Side-chain changes in an antibody Fv against an Agaricomycetes thiamine-binding protein domain-containing protein

The surface covered by the antibody Fv combined helices, connecting loops and a short stretch of strand, with polar groups lying beside small nonpolar patches. It belonged to a thiamine-binding protein domain-containing protein from Agaricomycetes, of which the sequence below may be one domain.

Target: MEQNYDINMYLTVTLAPNSPYNKSPEALSTIHPLITHVGQVGALDDVQMLSVSKQGWAQRSEEVLASLKAAQGINRVDVQSLRQRSKRDEL

Starting Fv: VH: EVQLVQSGAEVKKPGSSVKVSCKASGYTSTRGAISWVRQAPGQGLEWMGVIFLSGVIKNYAQKFQGRVTITADESTSTAYMELSSLRSEDTAVYYCARSRPGTPYIIQYWGQGTLVTVSS VL: NFMLTQPHSVSESPGKTVTISCTRSSGSIEFSLVQWYQQRPGSAPTTVIYESSKRPSGVPDRFSGSIDSSSNSASLTISGLKTEDEADYYCQSSEFGVLYLVFGGGTKLTVL

A model of the two together, with the target as the first chain:
Amino acid sequence: MEQNYDINMYLTVTLAPNSPYNKSPEALSTIHPLITHVGQVGALDDVQMLSVSKQGWAQRSEEVLASLKAAQGINRVDVQSLRQRSKRDEL
Amino acid sequence: EVQLVQSGAEVKKPGSSVKVSCKASGYTSTRGAISWVRQAPGQGLEWMGVIFLSGVIKNYAQKFQGRVTITADESTSTAYMELSSLRSEDTAVYYCARSRPGTPYIIQYWGQGTLVTVSS
Amino acid sequence: NFMLTQPHSVSESPGKTVTISCTRSSGSIEFSLVQWYQQRPGSAPTTVIYESSKRPSGVPDRFSGSIDSSSNSASLTISGLKTEDEADYYCQSSEFGVLYLVFGGGTKLTVL
């Protein structure tokens, strides 16, 4: 899976131990229509990466975050910082 | 390339059940979702429900809640739709449709359709 | 739930341009992403537009999709009409926060 910070915002979600999303992480995309499930982060399966188009994020980010925070089985939502990653990767 | 191949046409009596299969061929993955969509003669497309291929998360249209069961067998890359308590109004072509990876909302591939006729 | 309303039929001559509308009754169409499907008689549907404006591989560039947020509608535009474009066309969208797909009622395109 490719990440493209020019056209997408990325989020991570940390799943509760008994979250239904642990067995069906792609279903995280059902929480909001603008969400695409990207994949697992790292070796542990309790952290999943999601993407939202930059256009959709600019218009609807509060709705996306509120939907994720209200969802059963999600303990934490973090917005990934392009600035930190881009500066390091470009060197 | 993915092809979705559905089971053959069926003729059923009112009150019985039908189970339609949908097998993905080619290179398969656990990503994606299968929707079931039906079309009565001369009518439009009607969404029935969806299941993710890799999991237990699914949803049904309210109209079919209680009569429809959608399942998937990941080991065989096959999804199933079972409709119970059949009536003549259930006569339709039943399509399976596979989403793009990462979202259930965007159908990428359609099966050939399965005609189910409920004799009146 | 919401509804997607399409004209029942449209017709146009070969070589001309036709636009098929799809109006969403409630909730914004802009961010629920709109797909368009073509169904020729006796055949399964095929996807001709996804994510409101993108074409799958193999779909001619004379097919295009757009969104008008002010009228809460999507449009499928087919330029350079050919007789092979005669088919039923369905729009499809989804509900915010729910695992649910909604189809429009369909539009019969006749190429005269």

All structures were computed, and every verdict on binding was a prediction from a modeled interface rather than a measurement. Binder residues carry the prefix VH or VL and are numbered sequentially along each chain; unprefixed residues belong to the target. Each candidate was compared with the best design so far, the parent sequence.

In the first candidate, VL S32F and VL E95Q were together predicted to be harmful. Neither original residue made steady contact with the target, and their replacements could not be placed reliably, so the loss went unexplained.

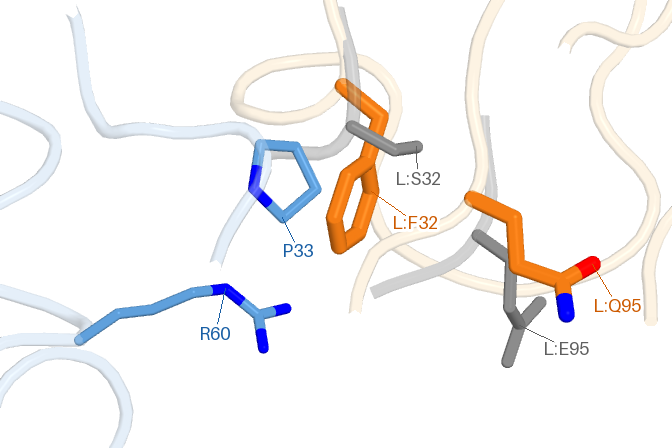
VL S32F and VL E95Q are shown with P33 and R60, with old side chains in gray, new ones in orange and target residues in blue. Throughout, dashed lines are the polar contacts of just the one model drawn; a bond that most other predictions lack is treated as absent in the text.

VL F96W was predicted to be harmless, leaving the design about level, and was not adopted. The phenylalanine had rested against H32 and P33. Tryptophan may have offered a comparable aromatic face, although its position was uncertain.

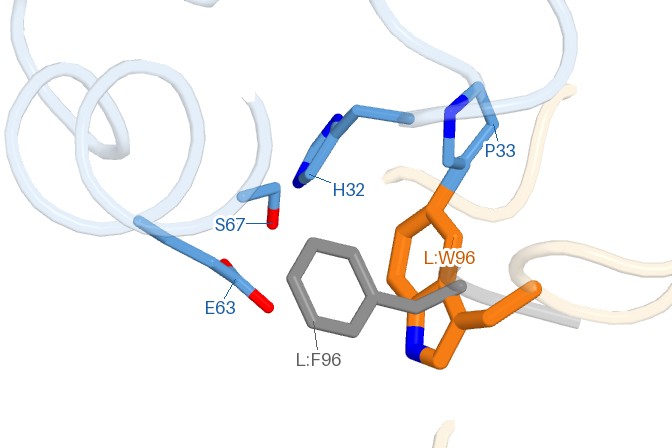
VL F96W is shown with target H32, P33, E63 and S67.

Combining VH F52Y with VL S32T was harmful in the prediction. VH F52 had lain across E26, A27 and T30, whereas VL S32 had no steady partner. The added hydroxyl might have disturbed that packing, but neither new residue had a dependable position, and the changes were not separated.

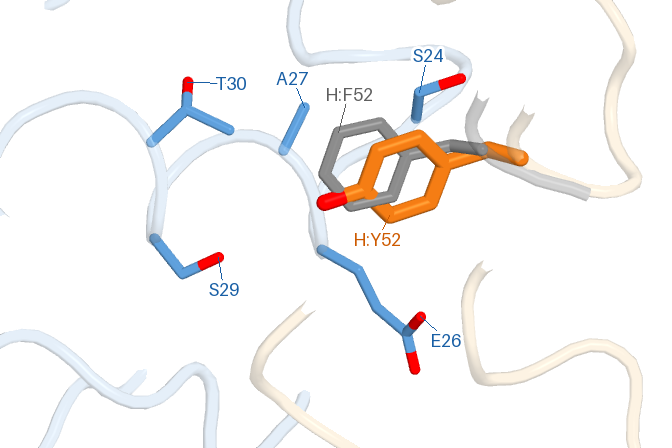
VH F52Y is shown with target E26, A27 and T30.

VH G55N and VH G102N made a pair predicted to be harmful. VH G55 had no lasting contact, but the backbone of VH G102 had hydrogen-bonded to E26 and to the backbone of H37. Glycine permits tight turns and close approach, which asparagine may have hindered. The new geometry was unresolved, however, and either change could have been responsible.

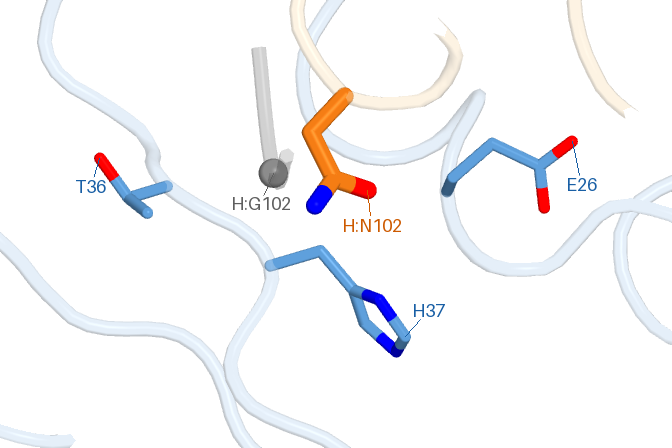
VH G102N is shown with target E26, T36 and H37.

For VH L53I with VH P101Q, the predicted effect was harmful. The leucine had made no consistent contact and the proline only grazed E26. With neither replacement reliably located, the contacts offered no explanation.

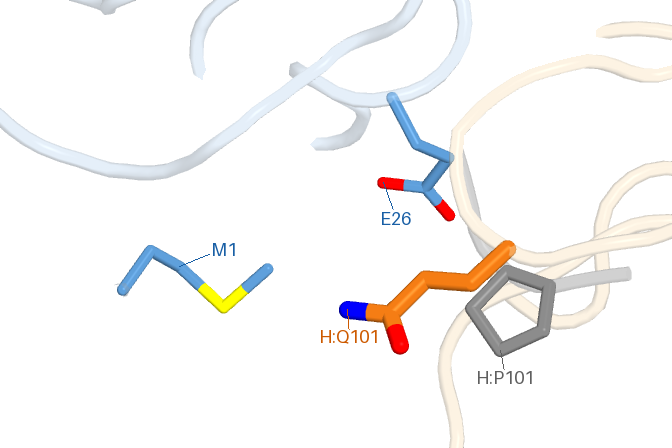
VH P101Q is shown with target M1 and E26.

The changes VL E30G and VL L33F were jointly predicted to be harmful. The glutamate had lacked a steady partner, and the leucine just reached P33. The new arrangement was too uncertain to reveal a cause.

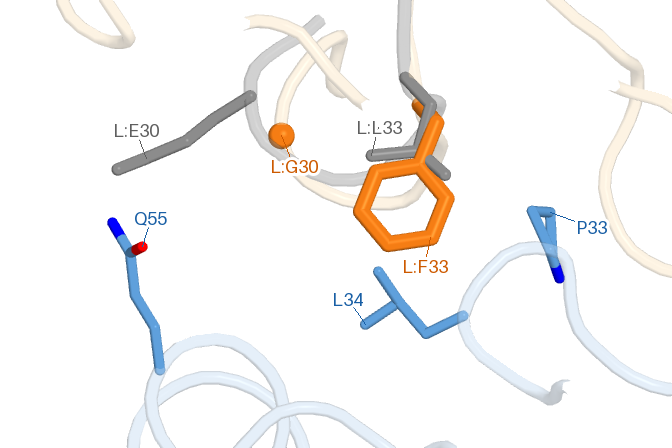
VL L33F and VL E30G are shown with target P33, L34 and Q55.

VH R31Q alone was predicted to be harmful. Arginine had leaned on E26 and hydrogen-bonded to both the backbone and side chain of H37. Glutamine could not be positioned with confidence, but being shorter and uncharged, it plausibly suited this site beside an acidic residue less well.

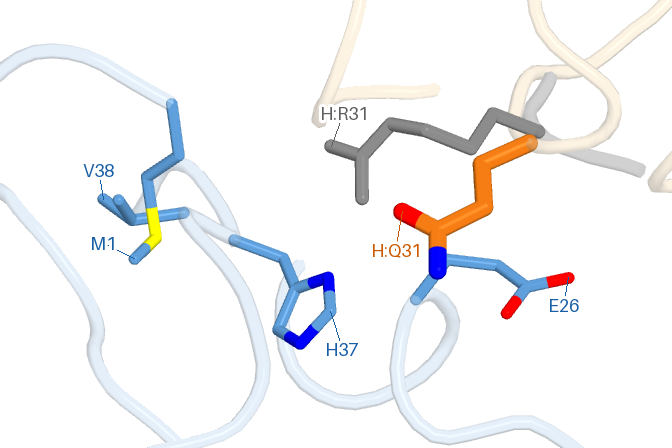
VH R31Q is shown with target E26, H37 and V38.

VH F52W was computed to be harmful, so the starting sequence remained the parent. No trustworthy position emerged for the tryptophan. Taken with the tyrosine candidate, this suggested that the surface formed by E26, A27 and T30 accommodated phenylalanine better than larger, more polar aromatics.

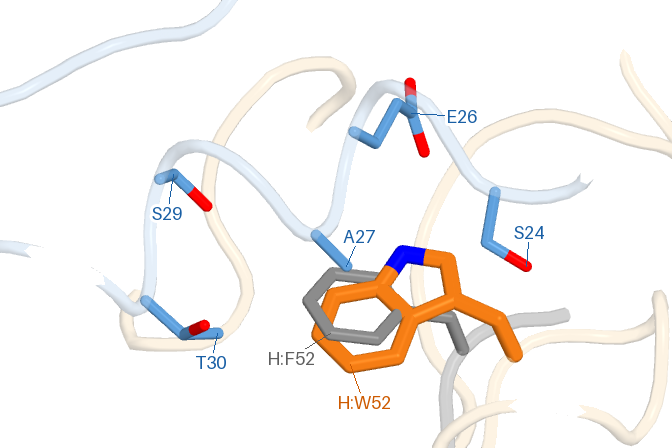
VH F52W is shown with target E26, A27 and T30.

VH P104S with VL E30D was predicted to be helpful, and this candidate became the parent sequence. Where proline had only brushed S29 and T30, serine hydrogen-bonded to S29 and settled against T30. VL L33 also gained contact with L34, while VL D30, like the glutamate before it, had no steady partner. The serine seemed the likelier contributor, though this pair alone could not establish that.

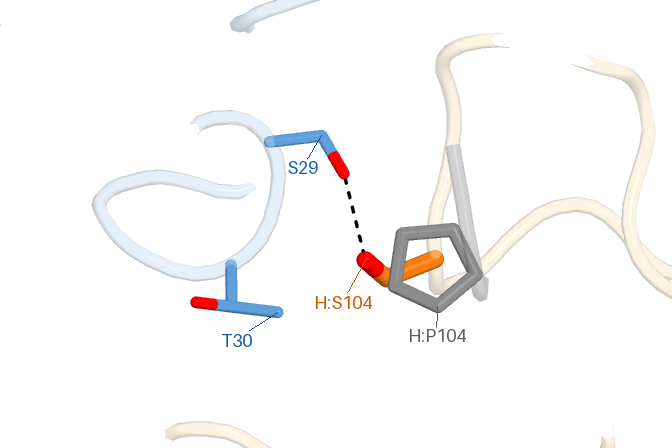
VH P104S is shown with target S29 and T30.

VH P101K, predicted to be helpful, was carried forward. Proline had skimmed E26, and lysine made only marginal contact with E26 and T36. Meanwhile, VH R31 lost a salt bridge to E26, the VH G32 backbone lost its hydrogen bond to E26, and VL F31 left Q55. These contacts did not explain the gain, although longer-range attraction between lysine and E26 was possible.

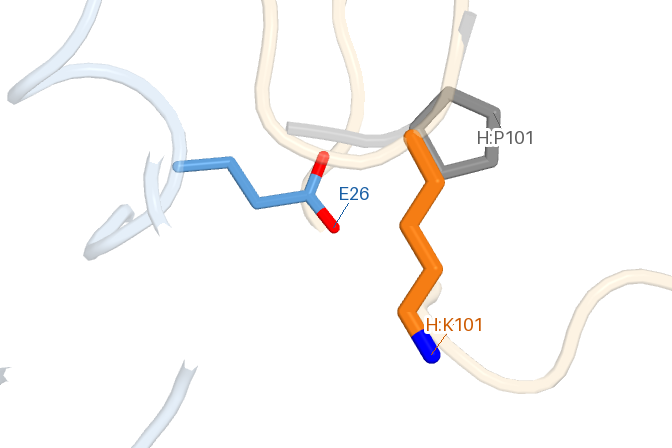
VH P101K is shown with target E26.

With VH Y105R, the predicted effect was helpful, and the change entered the parent sequence. Tyrosine had covered T30 and P33 while hydrogen-bonding to the T30 backbone. Arginine preserved those interactions and also reached the S29 backbone, and VL F31 gained contact with Q59. The guanidinium group, a versatile hydrogen-bond donor, probably suited the backbone carbonyls near this helix end.

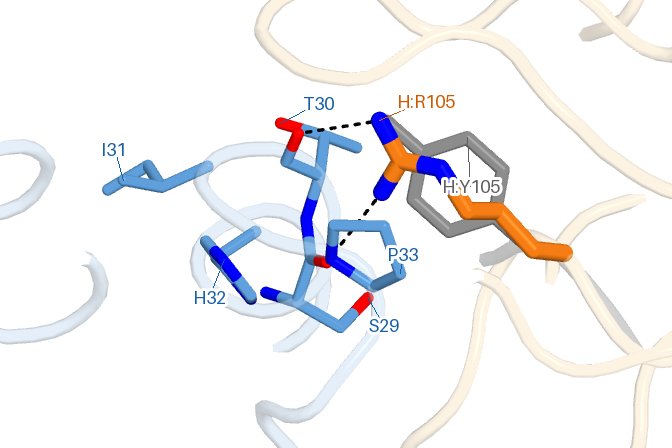
VH Y105R is shown with target S29 through P33.

VH S104P, which restored the starting residue, was predicted to be very harmful. Serine had bonded to S29 through both its side chain and its backbone; proline merely lay against it, and new contact between VH T103 and T36 did not compensate. This single change isolated the value of the serine, probably because proline has neither a hydroxyl nor a backbone amide hydrogen.

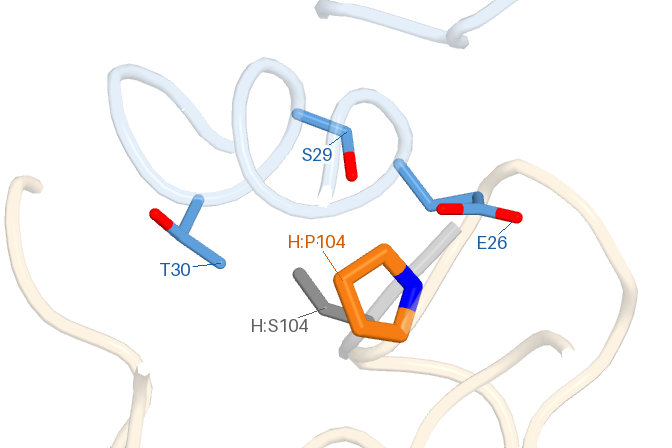
VH S104P is shown with target E26, S29 and T30.

Together, VH R31N and VH S104Q were predicted to be strongly harmful. Asparagine kept the arginine's contact with E26, added P25 and bonded to the E26 backbone. Glutamine retained the backbone bond to S29, but its side chain touched and bonded to E26 instead. Despite further contacts gained elsewhere, VH R105 lost its bond to S29 and VH I57 left A27. Weaker anchoring at S29 may have outweighed the additions, but neither change could be blamed alone.

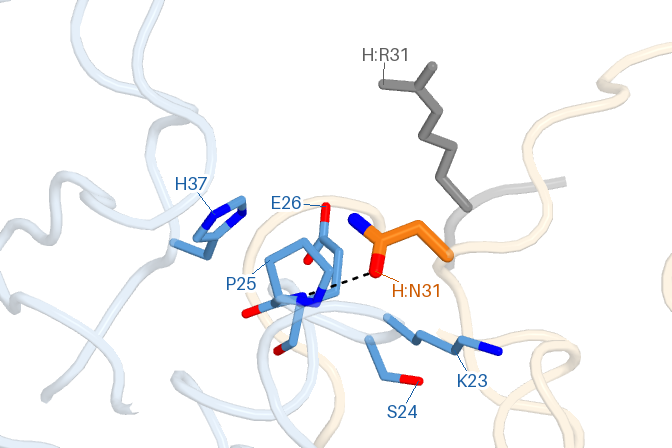
VH R31N is shown with target P25, E26 and H37.

VH T103I had a markedly harmful predicted effect. Threonine had lightly touched S29 and T36, whereas isoleucine packed against T36; VH F52 also gained contact with S24, and the VH G102 backbone bonded to E26. These gains did not account for the decline. The loop may have needed a smaller or more polar residue here.

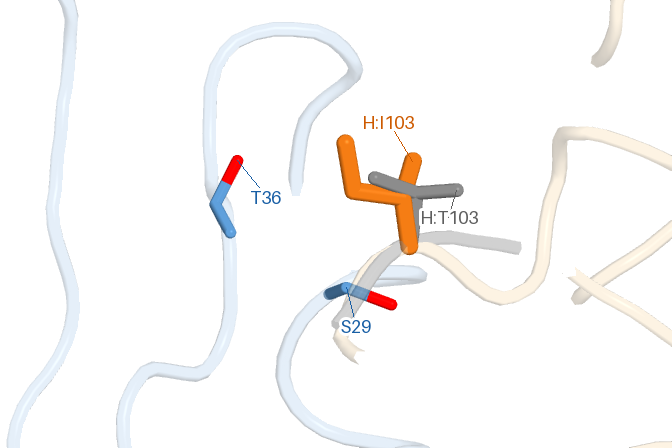
VH T103I is shown with target S29 and T36.

The change VL S94M was predicted to be harmful. Serine had scarcely reached P33, while methionine extended to T30. Although contacts appeared at K23, S24 and the E26 backbone, VH F52 lost T30, VH R31 lost E26, and the VH S104 side chain lost its bond to S29. The longer residue may have displaced better-placed neighbors.

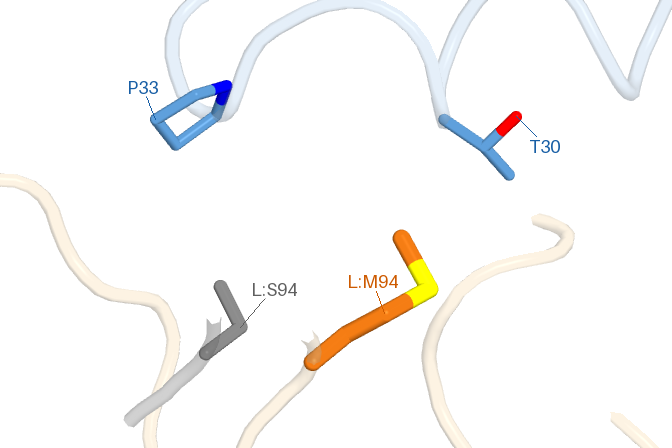
VL S94M is shown with target T30 and P33.

VH S54G was harmful according to the prediction. Serine had hydrogen-bonded to S24, whereas glycine only skirted K23 and S24. New contacts, including a bond from the VH L53 backbone to S24, apparently did not make up for the missing hydroxyl or the added loop flexibility.

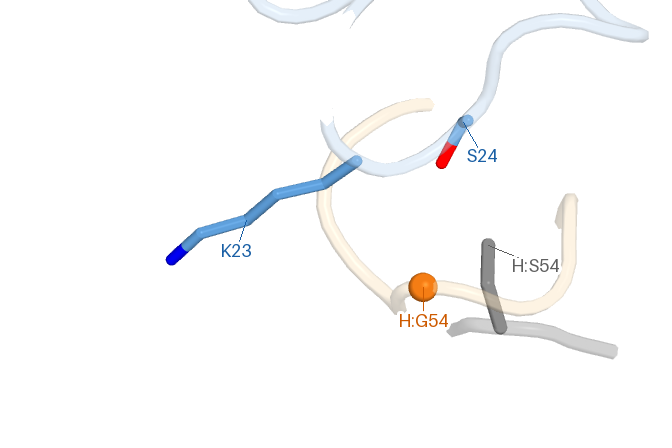
VH S54G is shown with target K23 and S24.

VH R105L was predicted to be harmful. Leucine still met T30 but lost P33 and the hydrogen bonds to the S29 and T30 backbone. Among other shifts, VH F52 exchanged contact with T30 for S24. Arginine's advantage over both leucine and tyrosine was consistent with a site that rewarded hydrogen bonding along the target backbone.

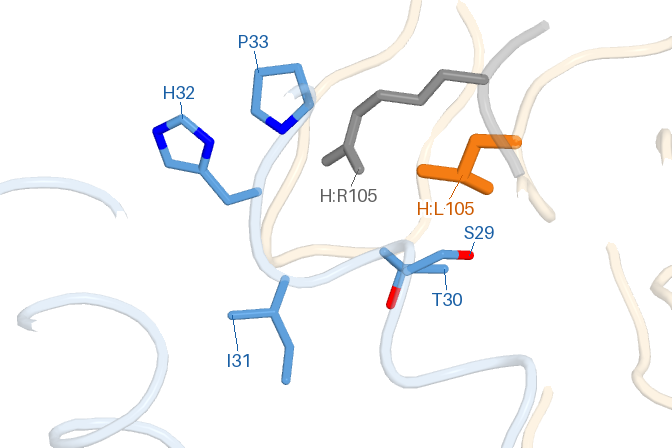
VH R105L is shown with target S29 through P33.

The best design therefore carried VH P101K, VH P104S, VH Y105R and VL E30D. It was predicted to bind far better than the starting sequence, with moderate confidence in the modeled interface.

Final Fv: VH: EVQLVQSGAEVKKPGSSVKVSCKASGYTSTRGAISWVRQAPGQGLEWMGVIFLSGVIKNYAQKFQGRVTITADESTSTAYMELSSLRSEDTAVYYCARSRKGTSRIIQYWGQGTLVTVSS VL: NFMLTQPHSVSESPGKTVTISCTRSSGSIDFSLVQWYQQRPGSAPTTVIYESSKRPSGVPDRFSGSIDSSSNSASLTISGLKTEDEADYYCQSSEFGVLYLVFGGGTKLTVL

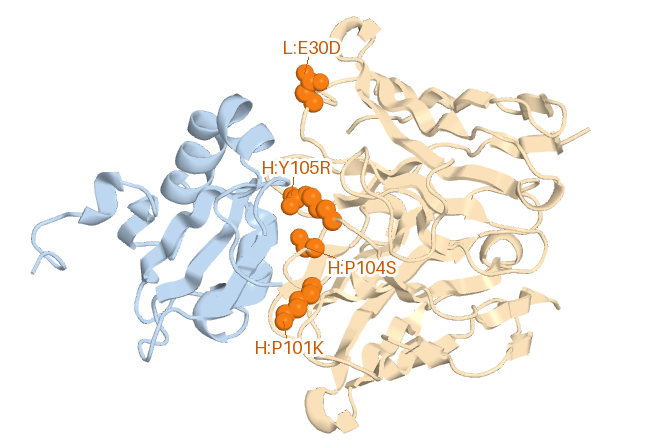
The whole final complex is shown with the target in pale blue, the binder in pale orange and side chains differing from the start as orange spheres.

Overall, the predictions favored a VH CDR3 loop that hydrogen-bonded to S29, T30 and H37, using a small hydroxyl residue at VH 104, a long donor such as arginine at VH 105, and the backbone of glycine at VH 102. Within that loop they preferred lysine to proline at VH 101 and threonine to isoleucine at VH 103. Around it, they favored arginine at VH 31 beside E26, phenylalanine at VH 52 over E26, A27 and T30, and serine at VH 54 for S24.

VL supplied mostly nonpolar contacts, with VL F31 over L34 and the helix spanning Q55 to R60, VL L33 on L34, VL F96 on P33 and VL L99 on T30. Of these, only VL 96 was changed alone, and it tolerated another aromatic. The predictions argued against proline at VH 104, leucine at VH 105, glycine at VH 54 and added bulk at VH 52, VH 103 or VL 94, and they did not reward new packing that came at the expense of the hydrogen bonds to S29.